Reading one face of a bacterial sorting-domain protein with a nanobody

Target, a bacterial PEP-CTERM protein-sorting domain-containing protein: MAGATTSAAAGVIPYGAGGTYNAASYSFTAAATGNLVAYIVGGFGAGFENELGMLVNGVDRGVYGLNNHGSAMGASIDFGVVNAGDTLVFVLNNLSLGKKAYSDASLNAAYDDPGNTLGGNHIYSTTYDGLNPAFTGVPGGVYVAFEDLPFPGADFNYDDESFVFSNTRVTSAVPEPSTWAMMLIGFAGIAFVTRRNGQRVASAA

Starting binder, a nanobody: QVQLVESGGGLVQAGGSLRLSCAASGFTVSDKSMYWYRQAPGKEREWVAAILKDSDYTEYADSVKGRFTISRDNAKNTVYLQMNSLKPEDTAVYYCYVYSGGRYWGQGTQVTVSA

Computed backbone of the complex, before any changes:
Amino acid sequence: MAGATTSAAAGVIPYGAGGTYNAASYSFTAAATGNLVAYIVGGFGAGFENELGMLVNGVDRGVYGLNNHGSAMGASIDFGVVNAGDTLVFVLNNLSLGKKAYSDASLNAAYDDPGNTLGGNHIYSTTYDGLNPAFTGVPGGVYVAFEDLPFPGADFNYDDESFVFSNTRVTSAVPEPSTWAMMLIGFAGIAFVTRRNGQRVASAA
Amino acid sequence: QVQLVESGGGLVQAGGSLRLSCAASGFTVSDKSMYWYRQAPGKEREWVAAILKDSDYTEYADSVKGRFTISRDNAKNTVYLQMNSLKPEDTAVYYCYVYSGGRYWGQGTQVTVSA
């Protein structure tokens, strides 16, 4: 991975590119049949009052909690039994704005201001190894942090309420804008130079 | 023992105004974000307005923006909803809400807007 960008951002907690919209997309599934527990790990000082909920296979579980203004570090909520492979969408119920942001970026058009062209991703997610001593009593799992400001006017620090989820598998993807285009241009440039200078040598090797 | 008591509802003609009050006890209203919700017959309870703790920041549902104003009087430990240019679709039971170690609702106050 010669592009320093991919190695610098992966696995960092909290979001390492503060001030910049997170263009990644995320999907979540239940890792096993069993209970799913969330632990609050941040956002206690955020200005908006938020609660956490969850959709399972598109259906709201109807369980909300972990209010960021009323919860202590490592407080938990049990969302009940999920089945292995169930699709999970995490919900930030922003009580201060009267609307919900979703971990699924495609669901956030109504949360964001009209005219937003940035995209709808309100989360940062990565795996958590369970070893941060500041996350007292919180086991390893999937870390999810929300940006609770409507876009495009957000500060993009993704720290307004954050959680670790048990029994969850995360898959992430980053769109390929200029970074991959620049890498492809660089590879094409390298191939073009080597073709002119040593094309037959590379083929004989 | 958090308690919220709404008052000020009533019958009003379309285009009229009402001011609802939410008298709070068991906490200081400036320390908590405070909210108004409403529930029309046969409908789900809907968020109407918010005033954030420790600030004058307010937010409103699109359906009431420009007509309703949430405010608070810290000396009276009371939150208000000034409702102007009332429409029949504003007819509902209005509830005050706070999270303070738990979820607390008032008993509600009926607002009826006649055509």
């Amino acid at each position: 991975m010669a592009g320093a960008t991919t190695s610098a951002a992966a696995g960092v907690i909290p979001y390492g590119a503060g001030g910049t919209y997170n263009a990644a997309s995320y999907s979540f599934t239940a890792a096993a049949t069993g209970n799913l527990v969330a632990y609050i790990v941040g956002g206690f000082g955020a200005g908006f009052e938020n609660e956490l909920g969850m959709l399972v296979n598109g259906v709201d579980r109807g369980v909300y909690g972990l209010n960021n203004h009323g919860s202590a570090m490592g407080a938990s909520i049990d969302f009940g039994v999920v089945n292995a492979g169930d699709t999970l969408v995490f919900v930030l119920n922003n009580l201060s704005l009267g609307k919900k942001a979703y971990s699924d970026a495609s669901l956030n058009a109504a949360y964001d201001d009209p005219g937003n062209t940035l995209g709808g991703n309100h989360i940062y997610s990565t795996t958590y190894d369970g070893l941060n001593p500041a996350f007292t009593g919180v086991p390893g799992g999937v870390y999810v942090a929300f940006e609770d400001l409507p876009f495009p006017g957000a500060d993009f620090n993704y720290d307004d309420e954050s959680f670790v989820f048990s029994n969850t598998r995360v898959t992430s993807a980053v769109p390929e804008p200029s970074t991959w285009a620049m890498m492809l241009i660089g590879f094409a440039g390298i191939a073009f130079v080597t073709r002119r200078n040593g094309q037959r040598v590379a083929s004989a090797a | 023992q958090v308690q919220l008591v709404e008052s000020g509802g009533g019958l009003v003609q379309a285009g009229g105004s009402l001011r609802l009050s939410c008298a709070a006890s068991g906490f200081t209203v400036s320390d908590k974000s405070m909210y108004w919700y409403r529930q029309a017959p046969g409908k789900e309870r809907e968020w109407v307005a918010a005033i954030l703790k420790d600030s004058d920041y307010t937010e409103y549902a699109d359906s009431v923006k420009g007509r309703f104003t949430i405010s608070r009087d810290n000396a009276k430990n009371t939150v208000y909803l000034q409702m102007n240019s009332l429409k029949p679709e504003d007819t509902a039971v209005y509830y005050c809400y706070v999270y303070s170690g738990g979820r607390y609702w008032g008993q509600g106050t009926q607002v009826t807007v006649s055509a």

Every structure and every binding outcome here is computed; nothing has been measured in a laboratory. Residues are numbered sequentially along each chain shown, not by an antibody scheme.

The modelled site on the target is mostly loops. It mixes greasy residues (Phe48, Leu95, Leu97), polar ones (Asn67, His69, Ser96) and two acids, Glu49 and Glu51. In the starting model, the binder's Arg103, in CDR3, forms a salt bridge with target Glu51 and hydrogen-bonds to the backbone of target Tyr64. Binder Tyr35, in CDR1, hydrogen-bonds to target Glu49 and Ser96. Binder Trp47, from the framework, hydrogen-bonds to the backbone of target Leu95 and lies against Leu97 and Gly98. CDR2 covers the middle of the site. Each round tests substitutions on the template, meaning the best design so far.

1. Round 1 puts isoleucine in place of Tyr35 (CDR1) and threonine in place of Tyr99 (CDR3). If both were made, binding to the target would probably be badly compromised, so the template stays as it was. Tyr35 hydrogen-bonds to target Glu49 and Ser96 and also lies against Leu95; Tyr99 rests on target Asn67 and Gly70. With the pair in place, the model finds no dependable way to dock the binder. Isoleucine cannot hydrogen-bond through its side chain, which may be part of the reason, but the two changes are not separated.

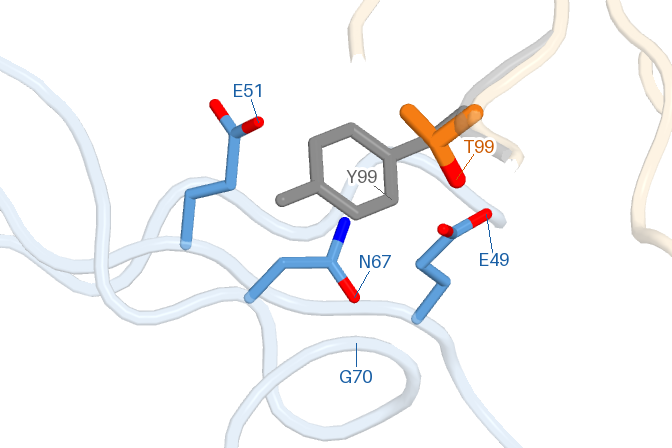
Threonine in place of binder Tyr99, near target Asn67 and Gly70, with the old side chain gray, the new one orange and the target's residues blue. Throughout, dashed lines are the polar contacts of just the one model drawn; a bond that most other predictions lack is treated as absent in the text.

2. Round 2 puts proline in place of Leu52, in CDR2. On this prediction, the substitution would make binding much weaker, and the template is kept. Leu52 sits against target Phe48 and Ser96; with proline there, no reliable docked arrangement emerges. Proline stiffens the backbone and offers a smaller greasy surface, and either could plausibly be at fault.

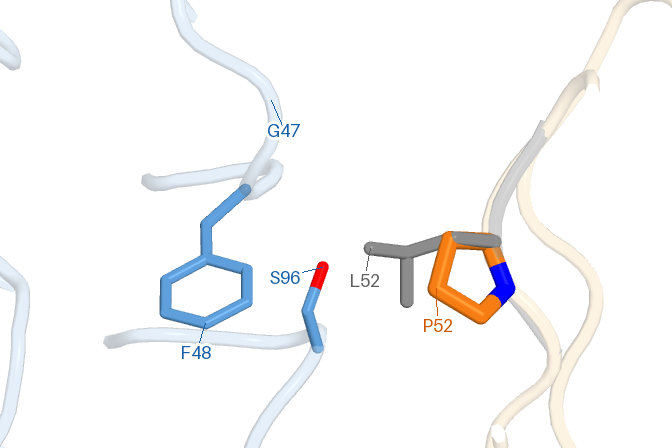
Proline in place of binder Leu52, near target Phe48 and Ser96.

3. Round 3 examines asparagine in place of Asp54, in CDR2. Predicted binding to the target is enhanced by it, and Asn54 joins the template. The contacts don't explain why: neither the old residue nor the new one steadily touches the target. What certainly changes is that a negative charge disappears from a binder facing a site with two acids, which may help from a distance.

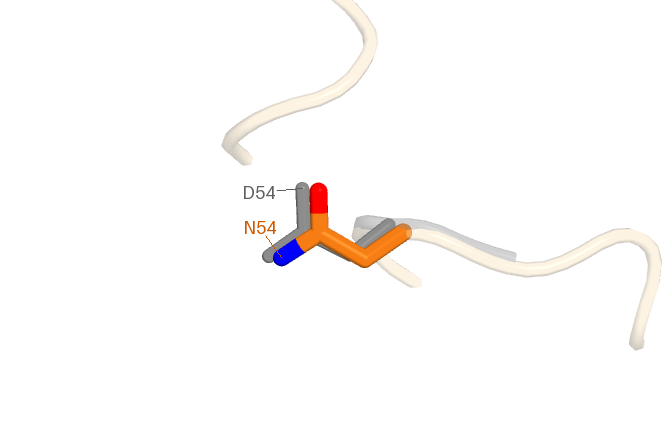
Asparagine in place of binder Asp54, with no target residue close enough to be drawn.

4. Round 4 puts serine in place of Lys53 and leucine in place of Tyr57, both in CDR2. Engagement of the target by this variant is predicted to wane sharply, and the template does not change. Lys53 lies along target His69, and Tyr57 against target Phe48. With both replaced, the model cannot place the binder with any certainty. Serine is much shorter than lysine and leucine lacks tyrosine's aromatic ring, so either loss could matter; the pair doesn't say which.

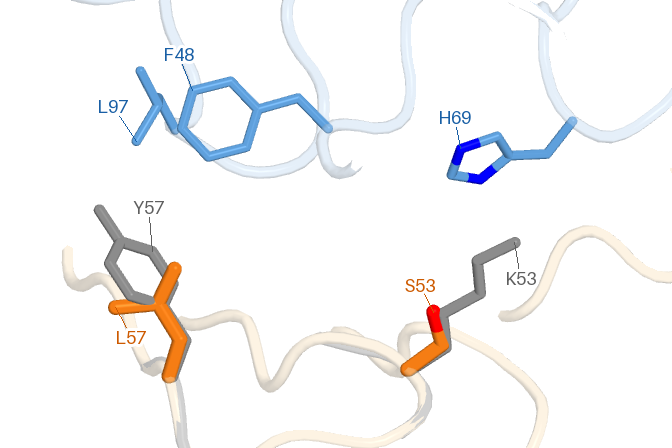
Serine in place of binder Lys53 and leucine in place of binder Tyr57, near target His69 and Phe48.

5. Round 5 puts asparagine in place of Ala50, in CDR2. On the matter of this substitution, predicted binding suffers badly, and the template stands. Ala50 is a small residue resting on target Ser96. Asparagine is bulkier and more polar, and the docked arrangement is no longer dependable, perhaps because there is little room to spare here.

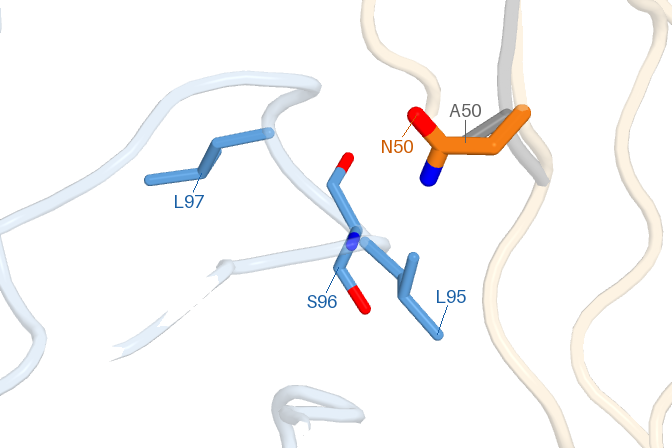
Asparagine in place of binder Ala50, near target Leu95, Ser96 and Leu97.

6. Round 6 puts leucine in place of Ser33 (CDR1) and leucine in place of Tyr57 (CDR2). If both were made, binding would probably be severely compromised, so neither is carried forward. Ser33 only grazes target Glu49, while Tyr57 rests on Phe48. The pair leaves the model without a trustworthy pose. A greasy side chain beside an acid is a poor match, and an aromatic ring is lost as well, but the blame can't be divided.

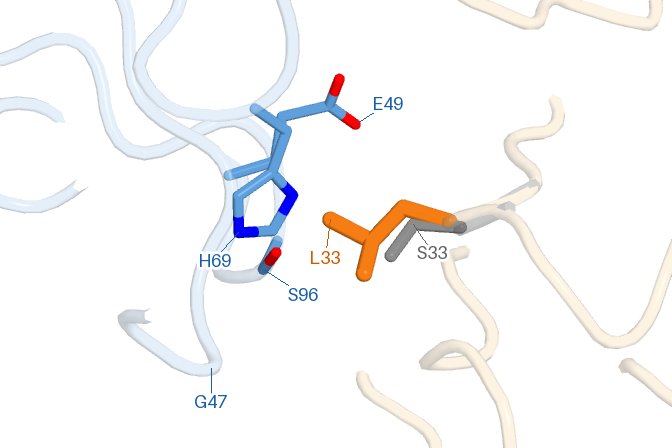
Leucine in place of binder Ser33, near target Glu49 and Ser96.

7. Round 7 puts aspartate in place of Leu52 (CDR2) and alanine in place of Ser100 (CDR3). On this prediction, the pair would make binding much weaker, and the template is retained. Leu52 loses its packing on target Phe48 and Ser96, and Asp52 makes no steady contact. Position 100 has none before or after. Nearby, Lys53 lets go of His69 and Tyr57 of Phe48, though binder Tyr97 gains a hydrogen bond to target Glu51. A charged side chain suits greasy Phe48 poorly, which probably contributes.

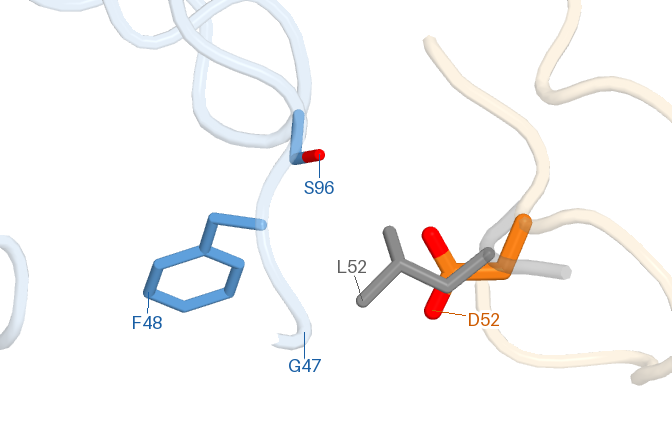
Aspartate in place of binder Leu52, near target Phe48 and Ser96.

8. Round 8 examines phenylalanine in place of Glu59 (CDR2) and serine in place of Tyr99 (CDR3). Predicted binding is enhanced by the pair, and both enter the template. Glu59 lies against target Leu97; Phe59 covers Leu97 and Phe48 together, while Tyr57 gives up its contact with Phe48. Ser99 trades tyrosine's packing on Asn67 and Gly70 for a hydrogen bond to Asn67. An aromatic ring matches this greasy patch better than a charged side chain does, a likely reason, though the two substitutions arrive together.

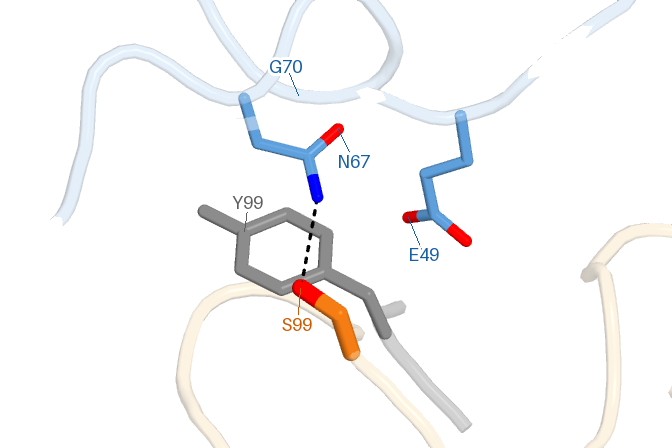
Serine in place of binder Tyr99, near target Asn67 and Gly70.

9. Round 9 puts glycine in place of Ser33 (CDR1) and arginine in place of Lys53 (CDR2). Engagement of the target by this variant is predicted to intensify, and both changes are carried forward. Gly33 still only brushes Glu49. Arg53 keeps lysine's packing on target His69 and adds hydrogen bonds to His69 and to the backbone of Phe44, while Tyr35 loses its hydrogen bond to Ser96. The new hydrogen bonds are the likeliest source of the gain, although glycine's share is unknown.

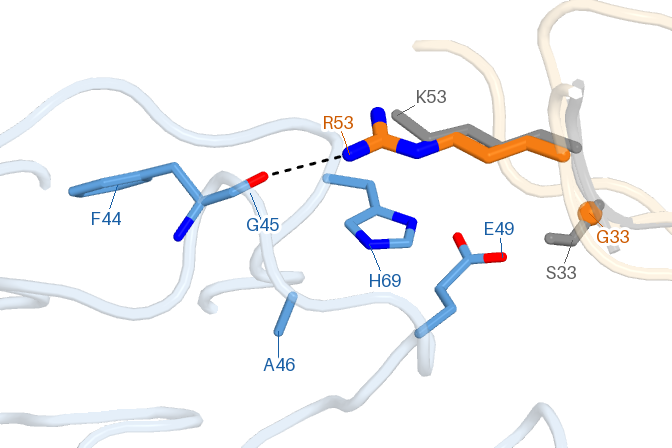
Glycine in place of binder Ser33 and arginine in place of binder Lys53, near target Phe44, Glu49 and His69.

10. Round 10 puts tyrosine in place of both Gly33 (CDR1) and Arg53 (CDR2). On the matter of this pair, predicted binding suffers badly, and the template holds. Arg53's hydrogen bonds to His69 and the Phe44 backbone are no longer secured, and the model can't settle on a docked arrangement. Tyrosine lacks arginine's charge, and at position 33 it adds a great deal of bulk; either may be responsible.

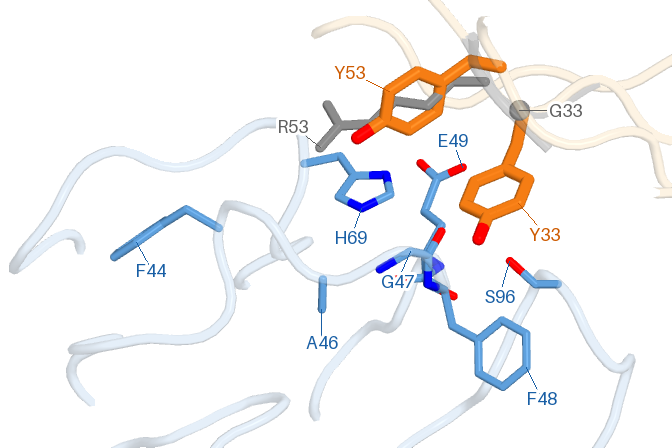
Tyrosine in place of binder Gly33 and Arg53, near target Phe44, Glu49 and His69.

11. Round 11 puts lysine in place of Arg53 and leucine in place of Phe59, both in CDR2. If both were made, binding would probably be compromised, though the binder still docks, and the template is unchanged. Lys53 stays against His69 but makes neither of arginine's hydrogen bonds. Leu59 keeps Leu97 and reaches Ser96, but loses Phe48. Fewer hydrogen bonds and a missing aromatic ring both fit the decline.

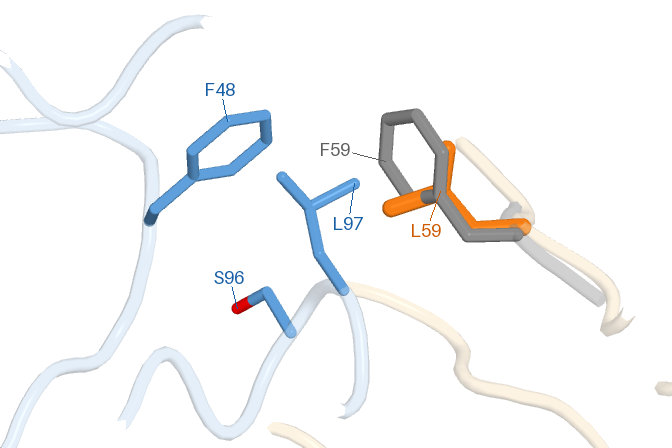
Leucine in place of binder Phe59, near target Phe48, Ser96 and Leu97.

12. Round 12 puts arginine in place of Tyr35 (CDR1) and isoleucine in place of Arg53 (CDR2). On this prediction, the pair would make binding much weaker, and the template remains. Tyr35 hydrogen-bonds to Glu49 and packs against Leu95 and Ser96; Arg53 holds His69 and the Phe44 backbone. No dependable pose survives. Isoleucine's side chain cannot hydrogen-bond, and the positive charge at 35, despite nearby Glu49, evidently doesn't rescue the pair.

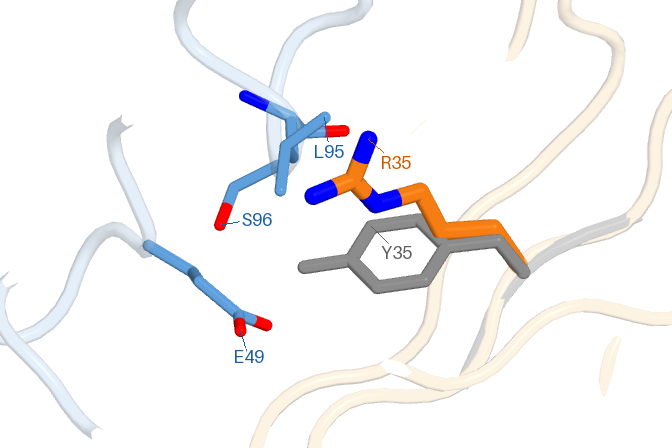
Arginine in place of binder Tyr35, near target Glu49, Leu95 and Ser96.

13. Round 13 examines threonine in place of Leu52 (CDR2) and histidine in place of Tyr97 (CDR3). Predicted binding is greatly diminished by the pair, and the template is kept. Leu52 now packs on Phe48 alone, and Tyr97 makes only a glancing contact with Glu51. With both changed, the modelled complex loses its definition. Threonine is smaller and more polar than leucine, a plausible cause, but histidine's part is unresolved.

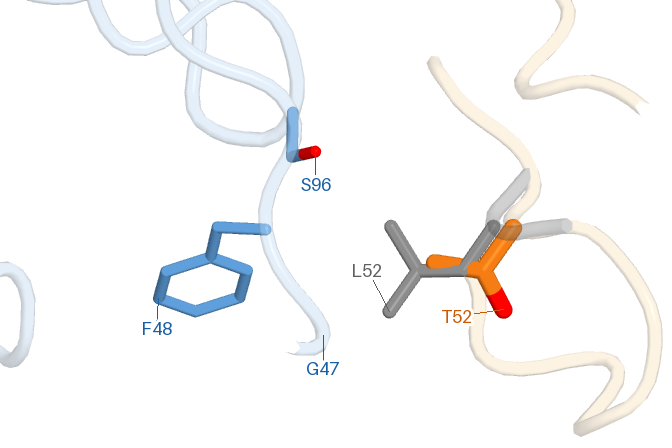
Threonine in place of binder Leu52, near target Phe48 and Ser96.

14. Round 14 puts serine in place of Tyr35, in CDR1. Engagement of the target by this variant is predicted to wane sharply, so Tyr35 stays. Serine can still hydrogen-bond, but it is far too small to replace tyrosine's packing on Leu95 and Ser96, and the pose is lost. Here the substitution stands alone, so the effect belongs to this position.

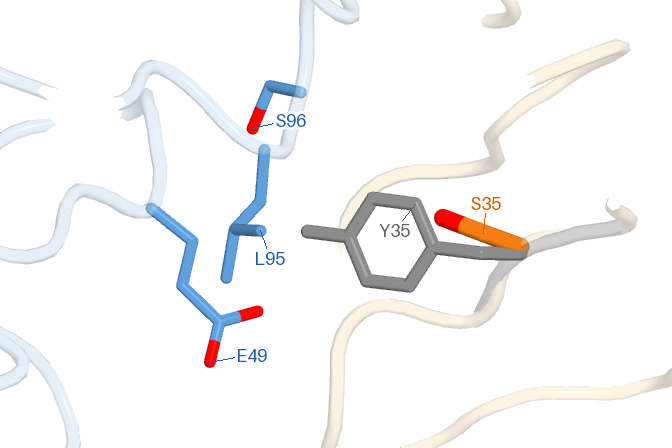
Serine in place of binder Tyr35, near target Glu49, Leu95 and Ser96.

15. Round 15 puts phenylalanine in place of Arg103, in CDR3. On the matter of this substitution, predicted binding suffers badly, and the template stands. Arg103 forms the salt bridge with Glu51 and hydrogen-bonds to the backbone of Tyr64. Phenylalanine has no charge and no side-chain hydrogen bond to offer, which probably explains why the model can no longer place the binder.

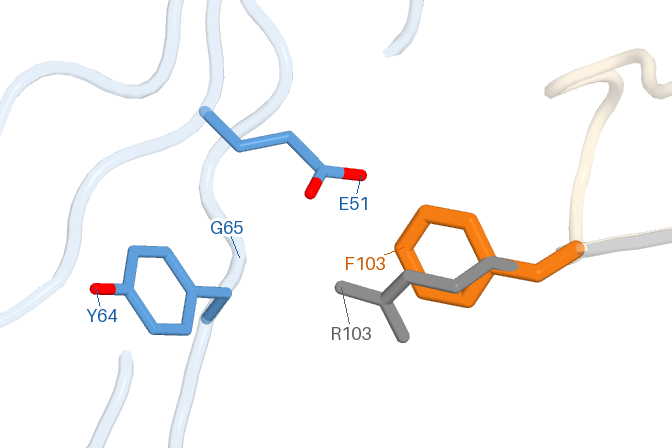
Phenylalanine in place of binder Arg103, near target Glu51 and Tyr64.

The best design overall is the template from round 9, carrying Gly33, Arg53, Asn54, Phe59 and Ser99. Its predicted binding is far better than the starting binder's.

Final binder: QVQLVESGGGLVQAGGSLRLSCAASGFTVSDKGMYWYRQAPGKEREWVAAILRNSDYTFYADSVKGRFTISRDNAKNTVYLQMNSLKPEDTAVYYCYVSSGGRYWGQGTQVTVSA

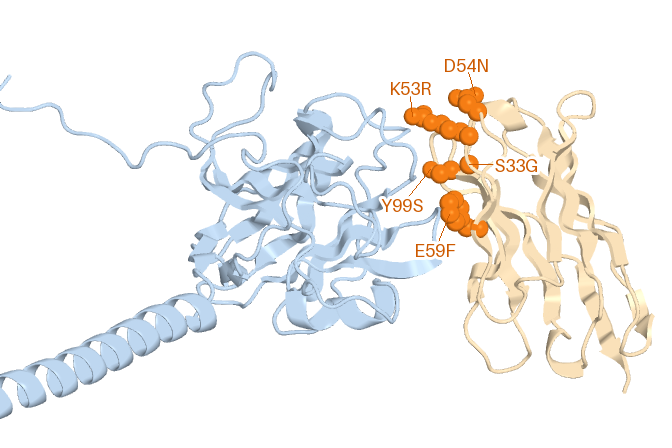
The whole final complex, with the target pale blue, the binder pale orange and the side chains that differ from the start as orange spheres.

What does this target want from a binder? The predictions favor a positive charge at position 103, where arginine meets Glu51, and tyrosine at 35, which combines a hydrogen bond to Glu49 with packing on Leu95 and Ser96. At 52 they favor a greasy, flexible-backbone residue such as leucine against Phe48; proline fails alone, and aspartate and threonine fail in pairs. Position 50 should stay small.

Other lessons carry more doubt because substitutions came together. Arginine looks best at 53, where it can hydrogen-bond to His69 and the Phe44 backbone; serine, tyrosine, isoleucine and lysine all appear in weaker pairs. An aromatic ring at 59 seems to suit Phe48 and Leu97 better than glutamate or leucine. Serine at 99 and glycine at 33 both arrive in favorable pairs, while bulkier residues at 33 appear only in unfavorable ones. Asparagine at 54 helps on its own, for reasons the contacts don't show. Above all, the predictions advise against giving up the charge at 103, the ring at 35 or the greasy contact at 52.